# A two-helix minibinder against a MerR regulator

The surface this binder covers is mostly helical, with nonpolar side chains lying among charged ones and loops running between the helices. It belongs to a DNA-binding MerR transcriptional regulator from Actinomycetes.

Target sequence: MRIGEVADRTGVANRMLRYYEEQELLTPGRHRNGYRDYTESDVRRVETIRDLSASGVPTRFIKIVLDRQADAGAWTSKCDAILADMVRCQIAELDSKISCLTTSREALRSFLDEATLERTVRASAG

Starting binder, 66 residues: SNERSKRVIKMLLSSAAYLLQKAKSVFKKIISSGESDKELIKKFKELVSDAITLAELAAEIDAKAQ

Modelled complex:
Amino acid sequence: MRIGEVADRTGVANRMLRYYEEQELLTPGRHRNGYRDYTESDVRRVETIRDLSASGVPTRFIKIVLDRQADAGAWTSKCDAILADMVRCQIAELDSKISCLTTSREALRSFLDEATLERTVRASAG
Amino acid sequence: SNERSKRVIKMLLSSAAYLLQKAKSVFKKIISSGESDKELIKKFKELVSDAITLAELAAEIDAKAQ
Repeated sequence: MRIGEVADRTGVANRMLRYYEEQELLTPGRHRNGYRDYTESDVRRVETIRDLSASGVPTRFIKIVLDRQADAGAWTSKCDAILADMVRCQIAELDSKISCLTTSREALRSFLDEATLERTVRASAG
Repeated sequence: SNERSKRVIKMLLSSAAYLLQKAKSVFKKIISSGESDKELIKKFKELVSDAITLAELAAEIDAKAQ
């Protein structure tokens, strides 16, 4: 389909559709005569870009969202609560690892301080 | 709209979860190699940072929709 039909179906102006292409968010095919040829997949992609942009999502993160949809094969999980719990669990796991590494570093520092003090006390007793 | 906000939040959280799954895979490669490749460590940090930003964007949009 032509750019005008995409604009009519999505409510996104022609200049914005060209801007999406310039930003590499959208890569329409070409006819033999060189005109842009948009697919139904392209229309859905434009709708996604429109929704993300209207919500204030920066272009860099719009691209990340779009790339993940392509790689994930249209994510089969549809449960928002499960996905949110996965993100929370990952953050908590990272925080736990940071805490564990901090504790380990403190223990090693204390050992070093004790070893240094022991050497000093031994030398002065001599 | 509220429906748009819900769709956007879902997409952001789905992407964050996906990036964290990739970050776990990269982390396993770092540990199994024994000698960390600077490029793998950089990739791990970027994946985690991007996942956190996506989750924060979702939370901000959710708060504004209240």

Every structure and binding outcome here is predicted by computer, not measured. Each trial mutates the best design so far, called the reference. Mutations are always in the binder, and the residues they contact belong to the target.

## The first helix and its neighbors

We begin with arginine 4 to valine and lysine 10 to asparagine. Arg4 touches Ala54 and forms a salt bridge with Asp51, close to the like-charged Arg50, while Lys10 rests on Asp80. What affinity change is expected? None to speak of, so the reference stays. In a shifted pose, Val4 still touches Asp51 and Asn10 has no steady partner. Perhaps relief from Arg50 offsets the lost bridge.

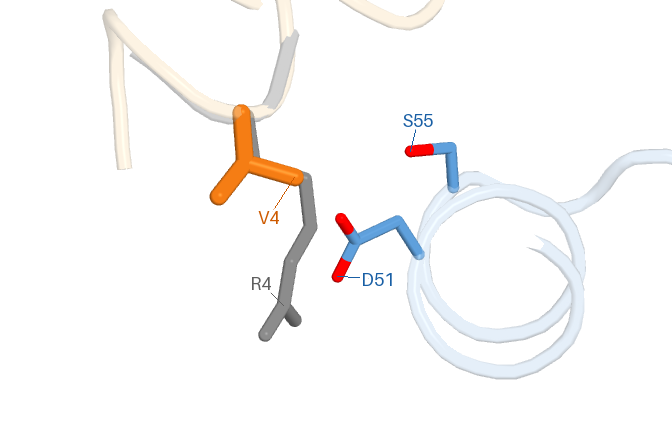
Arginine 4 to valine near Asp51 and Ser55, with the old binder laid onto the new pose; old side chains are gray, new ones orange and target residues blue. Only one of the repeated predictions is pictured each time, with dashes for its possible hydrogen bonds; the text goes by what most predictions agree on, which may be fewer bonds.

Next come methionine 11 to asparagine and leucine 57 to glutamine. Met11 lies against Thr48, Leu52 and Val65, and Leu57 against Pro58 and Phe61. Briefly, what does this do to predicted binding? It impairs it. No reliable pose emerges, plausibly because polar amides suit these largely greasy patches poorly.

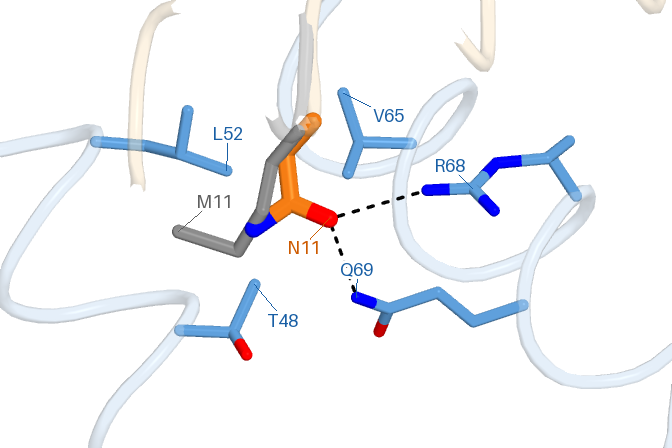
Methionine 11 to asparagine, with target Thr48, Leu52 and Val65.

Now take lysine 10 to phenylalanine, leucine 12 to methionine, leucine 13 to threonine and lysine 24 to arginine. Lys10 meets Asp80 and Leu12 meets Val57; Leu13 grazes Ala84 and Val87, and Lys24 grazes Gln90. Does this reduce predicted binding? Yes, it does. The binder's placement becomes uncertain, so contacts cannot tell us which mutation matters.

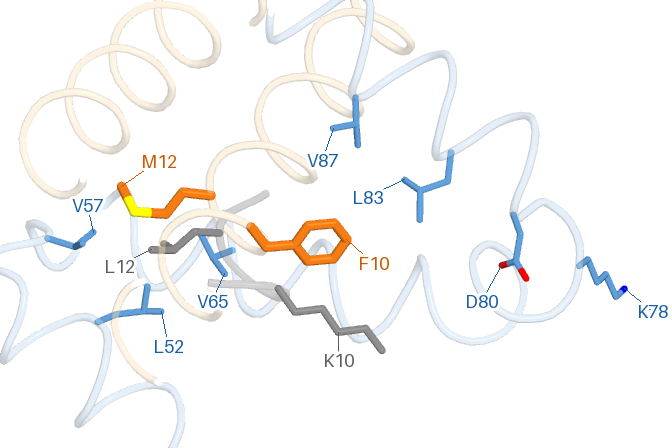
Lysine 10 to phenylalanine and leucine 12 to methionine, with target Val57, Asp80 and Leu83.

Consider lysine 24 to glutamate with threonine 53 to leucine. Lys24 only brushes Gln90, while Thr53 sits against Phe61. Where does this variant stand in predicted binding? Behind the reference, again without a dependable pose. Either the charge reversal or the extra bulk beside Phe61 could be responsible.

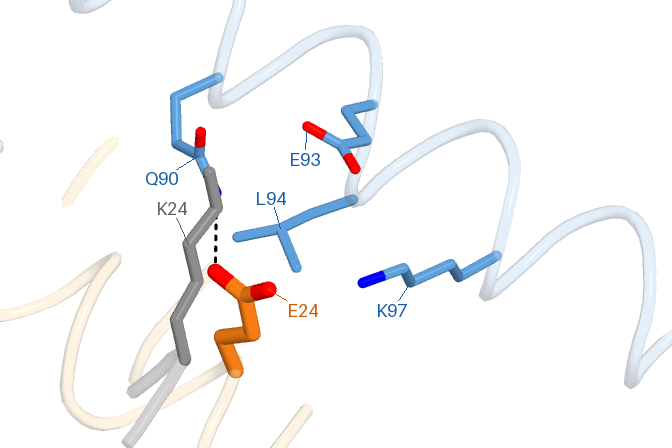
Lysine 24 to glutamate, with target Gln90, Glu93 and Lys97.

## Around the target's Arg68 and Ser55

The next trial pairs serine 15 to threonine with tyrosine 18 to tryptophan. Ser15 touches Val65, and Tyr18 leans on Arg68. How is the modelled interaction altered? It is enhanced, and this becomes the reference. Thr15 contacts Ile64, Val65 and Arg68, hydrogen bonding to the arginine. Trp18 spans Asp67, Arg68 and Asp71, with a hydrogen bond to Asp71, though binder Met11 leaves Thr48. Both new residues offer more packing surface while keeping a polar group, which probably suits this mixed patch.

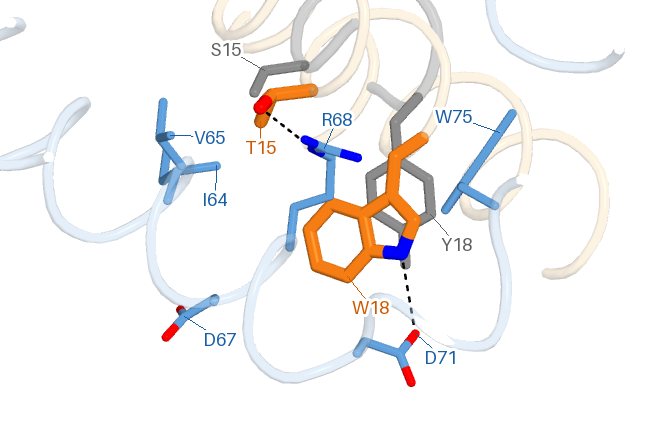
Serine 15 to threonine and tyrosine 18 to tryptophan, with target Ile64, Val65, Arg68 and Asp71.

Then we have serine 33 to lysine and isoleucine 61 to valine. Ser33 has no regular partner, and Ile61 rests on Ser55. What change in affinity should we expect? Hardly any, and the reference is kept. Lys33 also finds no partner, and the shorter Val61 just skims Ser55, suggesting that this contact contributes little.

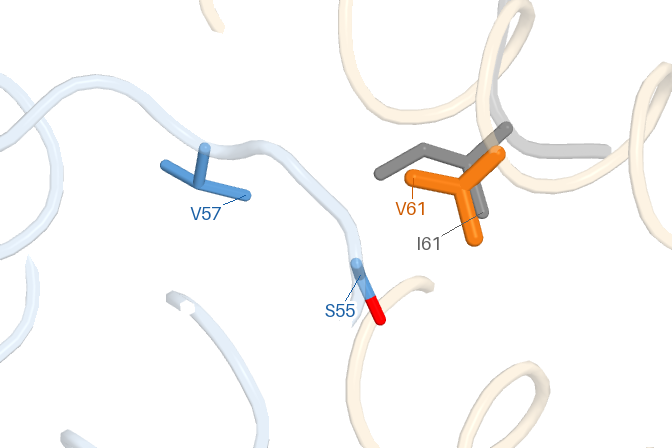
Isoleucine 61 to valine, with target Ser55 and Val57.

Here are four together: lysine 10 to arginine, serine 14 to aspartate, glutamine 21 to phenylalanine and alanine 55 to tyrosine. In the reference, Lys10 grazes Asp80, Ser14 touches Arg68, Gln21 touches Trp75 and Ala55 grazes Val87. Their effect on predicted binding? They improve it, and all are carried forward. The pose shifts: Asp14 forms a salt bridge with Arg68, Phe21 packs against Trp75 and Leu83, and Tyr55 hydrogen bonds to Gln90. Arg10 makes no lasting contact, and binder Met11 regains Thr48. Charge pairing and aromatic packing may both help, but we cannot divide the credit.

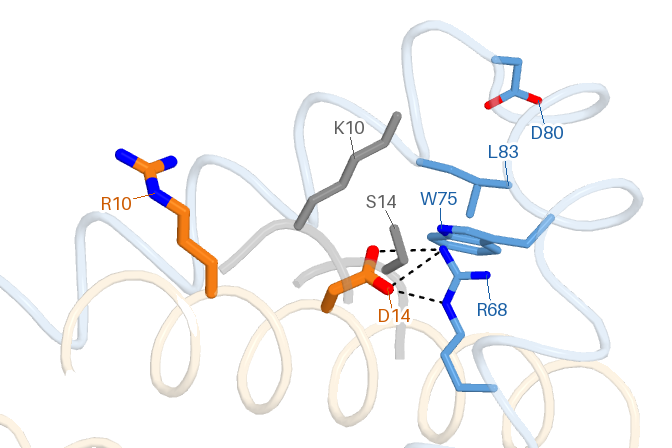
Serine 14 to aspartate and lysine 10 to arginine, with target Arg68, Trp75 and Asp80.

What about valine 8 to lysine with aspartate 14 to tryptophan? Val8 nestles against Asp51, Leu52 and Ser55, and Asp14 pairs with Arg68. Is predicted binding reduced? Yes, sharply. Lys8 hydrogen bonds to Ser55, and Trp14 reaches Asp71, Ala72, Trp75 and Leu83. The binder moves, its Arg10 gaining a salt bridge to Asp80 while its Leu12 loses Val57 and its Trp18 loses Asp67. The new contacts apparently cannot repay the disturbed packing and the charge placed beside Leu52.

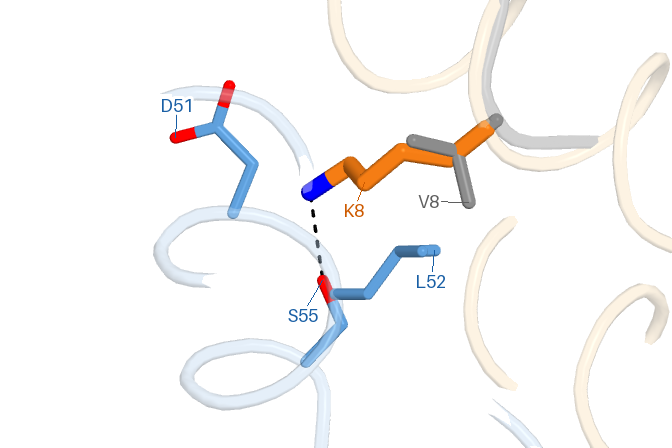
Valine 8 to lysine beside target Asp51, Leu52 and Ser55, with the old binder laid onto the new pose.

## The target's Ile82 and Phe61 patches

We turn to phenylalanine 27 to tyrosine and leucine 54 to glutamine. Phe27 has no consistent target contact, and Leu54 lies on Phe61. Where does this pair place the binder in predicted affinity? Ahead of the reference, which it replaces. Tyr27 packs against Ile82 and hydrogen bonds to Asp85, while Gln54 only brushes Phe61, Ile64 and Val65. Elsewhere, binder Thr15 recovers its hydrogen bond to Arg68, Phe21 gains Thr76 and Ala23 gains Met86, although Asp14 loses its salt bridge. The added hydroxyl is a plausible cause, but it is not tested alone.

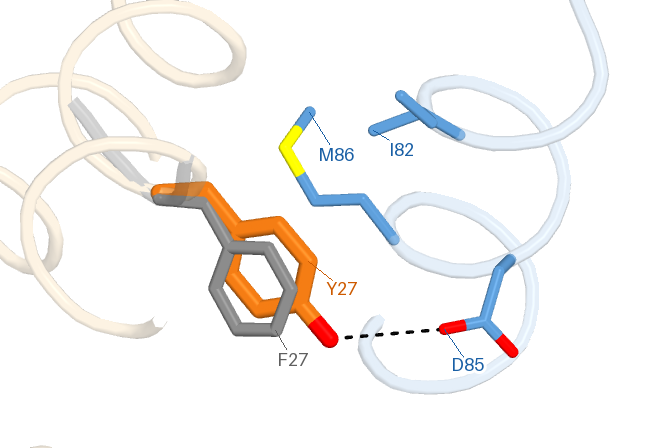
Phenylalanine 27 to tyrosine near target Ile82, Asp85 and Met86, with the old binder laid onto the new pose.

Now try glutamine 54 to tyrosine and leucine 57 to valine. Gln54 lightly meets Phe61, Ile64 and Val65, and Leu57 covers Pro58 and Phe61. What happens to the modelled interaction? It is greatly diminished, with no trustworthy pose. Tyrosine may crowd the patch, or valine may be too short to cover it.

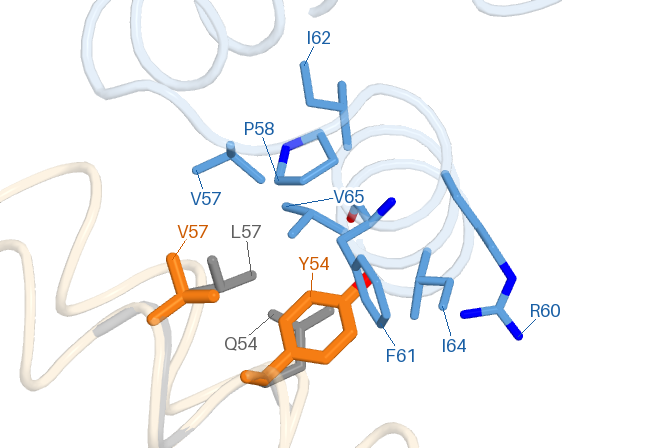
Glutamine 54 to tyrosine and leucine 57 to valine, laid onto the earlier pose near target Pro58, Phe61 and Ile64.

## Along the face that meets the target's Trp75

Take arginine 7 to asparagine, threonine 15 to arginine, alanine 17 to glutamate and tyrosine 27 to proline. Arg7 pairs with Asp51, Thr15 fits against Ile64, Val65 and Arg68, Ala17 touches Trp75, and Tyr27 holds Ile82 and Asp85. What is the expected affinity change? A large decrease, and the pose is unresolved. An arginine facing Arg68 and a helix-breaking proline are both reasonable suspects.

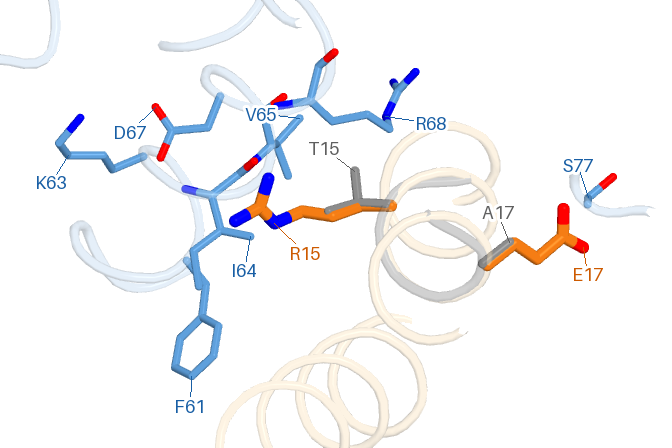
Threonine 15 to arginine and alanine 17 to glutamate, laid onto the earlier pose near target Ile64, Arg68 and Ser77.

Another set combines arginine 4 to histidine, arginine 7 to glutamate, phenylalanine 21 to leucine and lysine 24 to arginine. Both arginines pair with Asp51, and Phe21 touches Trp75 and Thr76. Lys24 now bridges to Asp80 and lies along Ile82 and Leu83. In brief, the effect on computed binding? It is badly impaired. His4 still touches Asp51, Glu7 disengages, Leu21 meets Trp75 and Val87, and Arg24 moves to Met86. Binder Ala17 and Ala23 lose their contacts too. Giving up the salt bridges to both aspartates probably contributes.

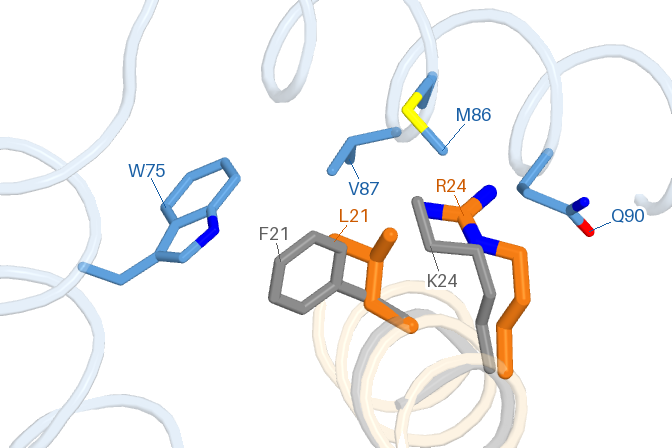
Lysine 24 to arginine and phenylalanine 21 to leucine near target Trp75, Met86 and Val87, with the old binder laid onto the new pose.

Next are alanine 17 to glycine and threonine 53 to asparagine, where the old residues touch Trp75 and Phe61 respectively. Does predicted binding fall? Yes. Gly17 scarcely reaches Trp75, while Asn53 stays on Phe61. Binder Asp14 regains its bridge to Arg68, but Thr15 loses its hydrogen bond and Asp50 leaves Phe61. Glycine may cost both packing and helix stability, though the asparagine could also matter.

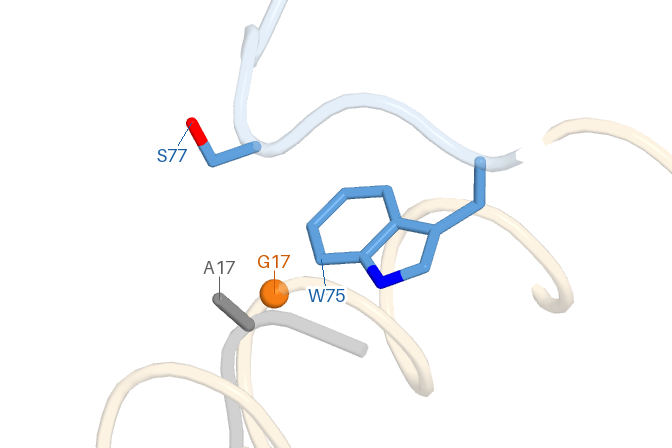
Alanine 17 to glycine, with target Trp75 and Ser77.

## The target's Met86 and the binder's first helix

Consider alanine 23 to histidine and phenylalanine 44 to methionine. Both original residues rest on Met86. Where is this variant predicted to stand? Behind the reference. Neither replacement keeps a steady contact. In the shifted pose, binder Gln54 settles on Phe61, but Phe21 loses Thr76 and Lys24 loses Ile82 and its bridge to Asp80. The small alanine and flat ring seem to fit Met86 better together.

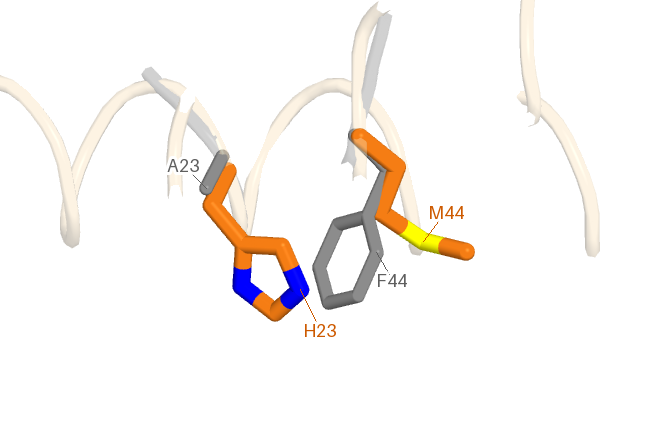
Alanine 23 to histidine and phenylalanine 44 to methionine, with the old binder laid onto the new pose and no target residue close enough to draw.

Now for arginine 4 to glutamine and alanine 17 to lysine. Arg4 meets Asp51 and Ala54 near Arg50, and Ala17 meets Trp75. How does the modelled interaction change? It is essentially unaltered, so the reference stays. Gln4 touches Asp51 without a salt bridge, Lys17 lies along Trp75 and Ser77, and binder Tyr27 gains Met86. Lysine's hydrocarbon stem may stand in for alanine, and the bridge from position 4 again looks dispensable.

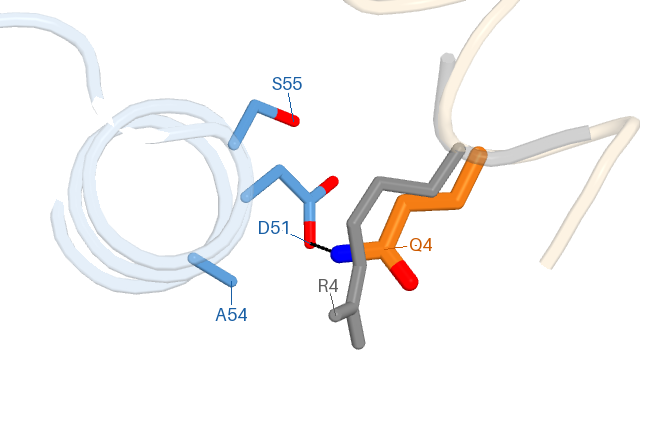
Arginine 4 to glutamine, with target Asp51, Ala54 and Ser55.

Take threonine 15 to proline with isoleucine 61 to valine. Thr15 touches Ile64 and Val65 and hydrogen bonds to Arg68; Ile61 touches Ser55. What affinity change is expected? A steep decrease. Pro15 keeps Val65 and Arg68 but loses Ile64 and the hydrogen bond, Val61 skims Ser55, and binder Val8 slips off Leu52. Since the valine was tolerated earlier, proline in mid-helix is the likelier culprit.

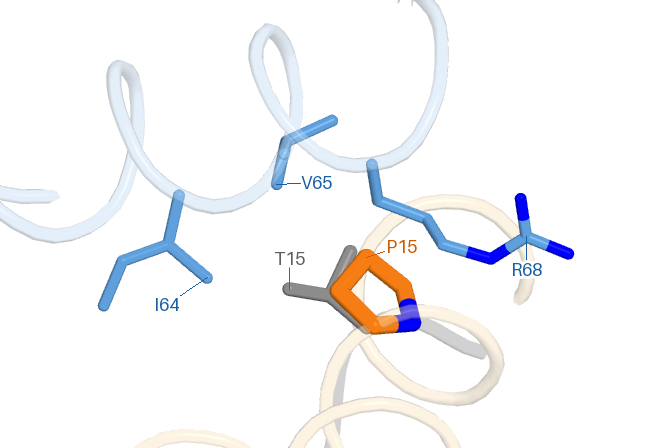
Threonine 15 to proline, with target Ile64, Val65 and Arg68.

## What this surface asks of a binder

The best design is the reference established by the Tyr27 and Gln54 trial, and it also carries Arg10, Asp14, Thr15, Trp18, Phe21 and Tyr55. It is predicted to bind far better than the start, with a confidently modelled interface.

Final sequence: SNERSKRVIRMLLDTAAWLLFKAKSVYKKIISSGESDKELIKKFKELVSDAITQYELAAEIDAKAQ

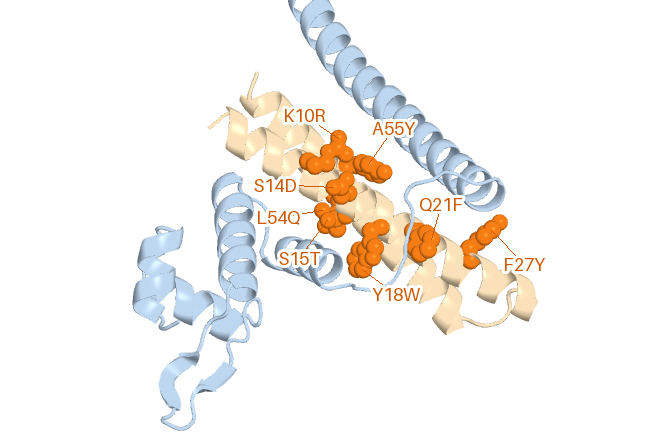
The final complex, with the target pale blue, the binder pale orange and side chains that differ from the start as orange spheres.

Mutations always came in groups, so preferences at single positions remain inferences. The predictions favor nonpolar binder residues at 8, 11 and 12 against the target's Leu52, Val57 and Val65, with Leu57 and Thr53 of the binder covering Phe61. In the center, they favor binder Thr15 and Trp18, which combine packing with hydrogen bonds to Arg68 and Asp71, and Phe21 against Trp75. Farther along, binder Ala23 and Phe44 fit Met86, Lys24 pairs with Asp80, and Tyr27 reaches Ile82 and Asp85. Binder Arg7 and Asp50 supply opposite charges to Asp51 and Arg60.

Binder positions 4, 10, 33 and 61 appear more forgiving. The predictions argue against proline or glycine in the first helix, polar or charged replacements at 8, 11 and 57, and bulky rings at 14, 23 and 54.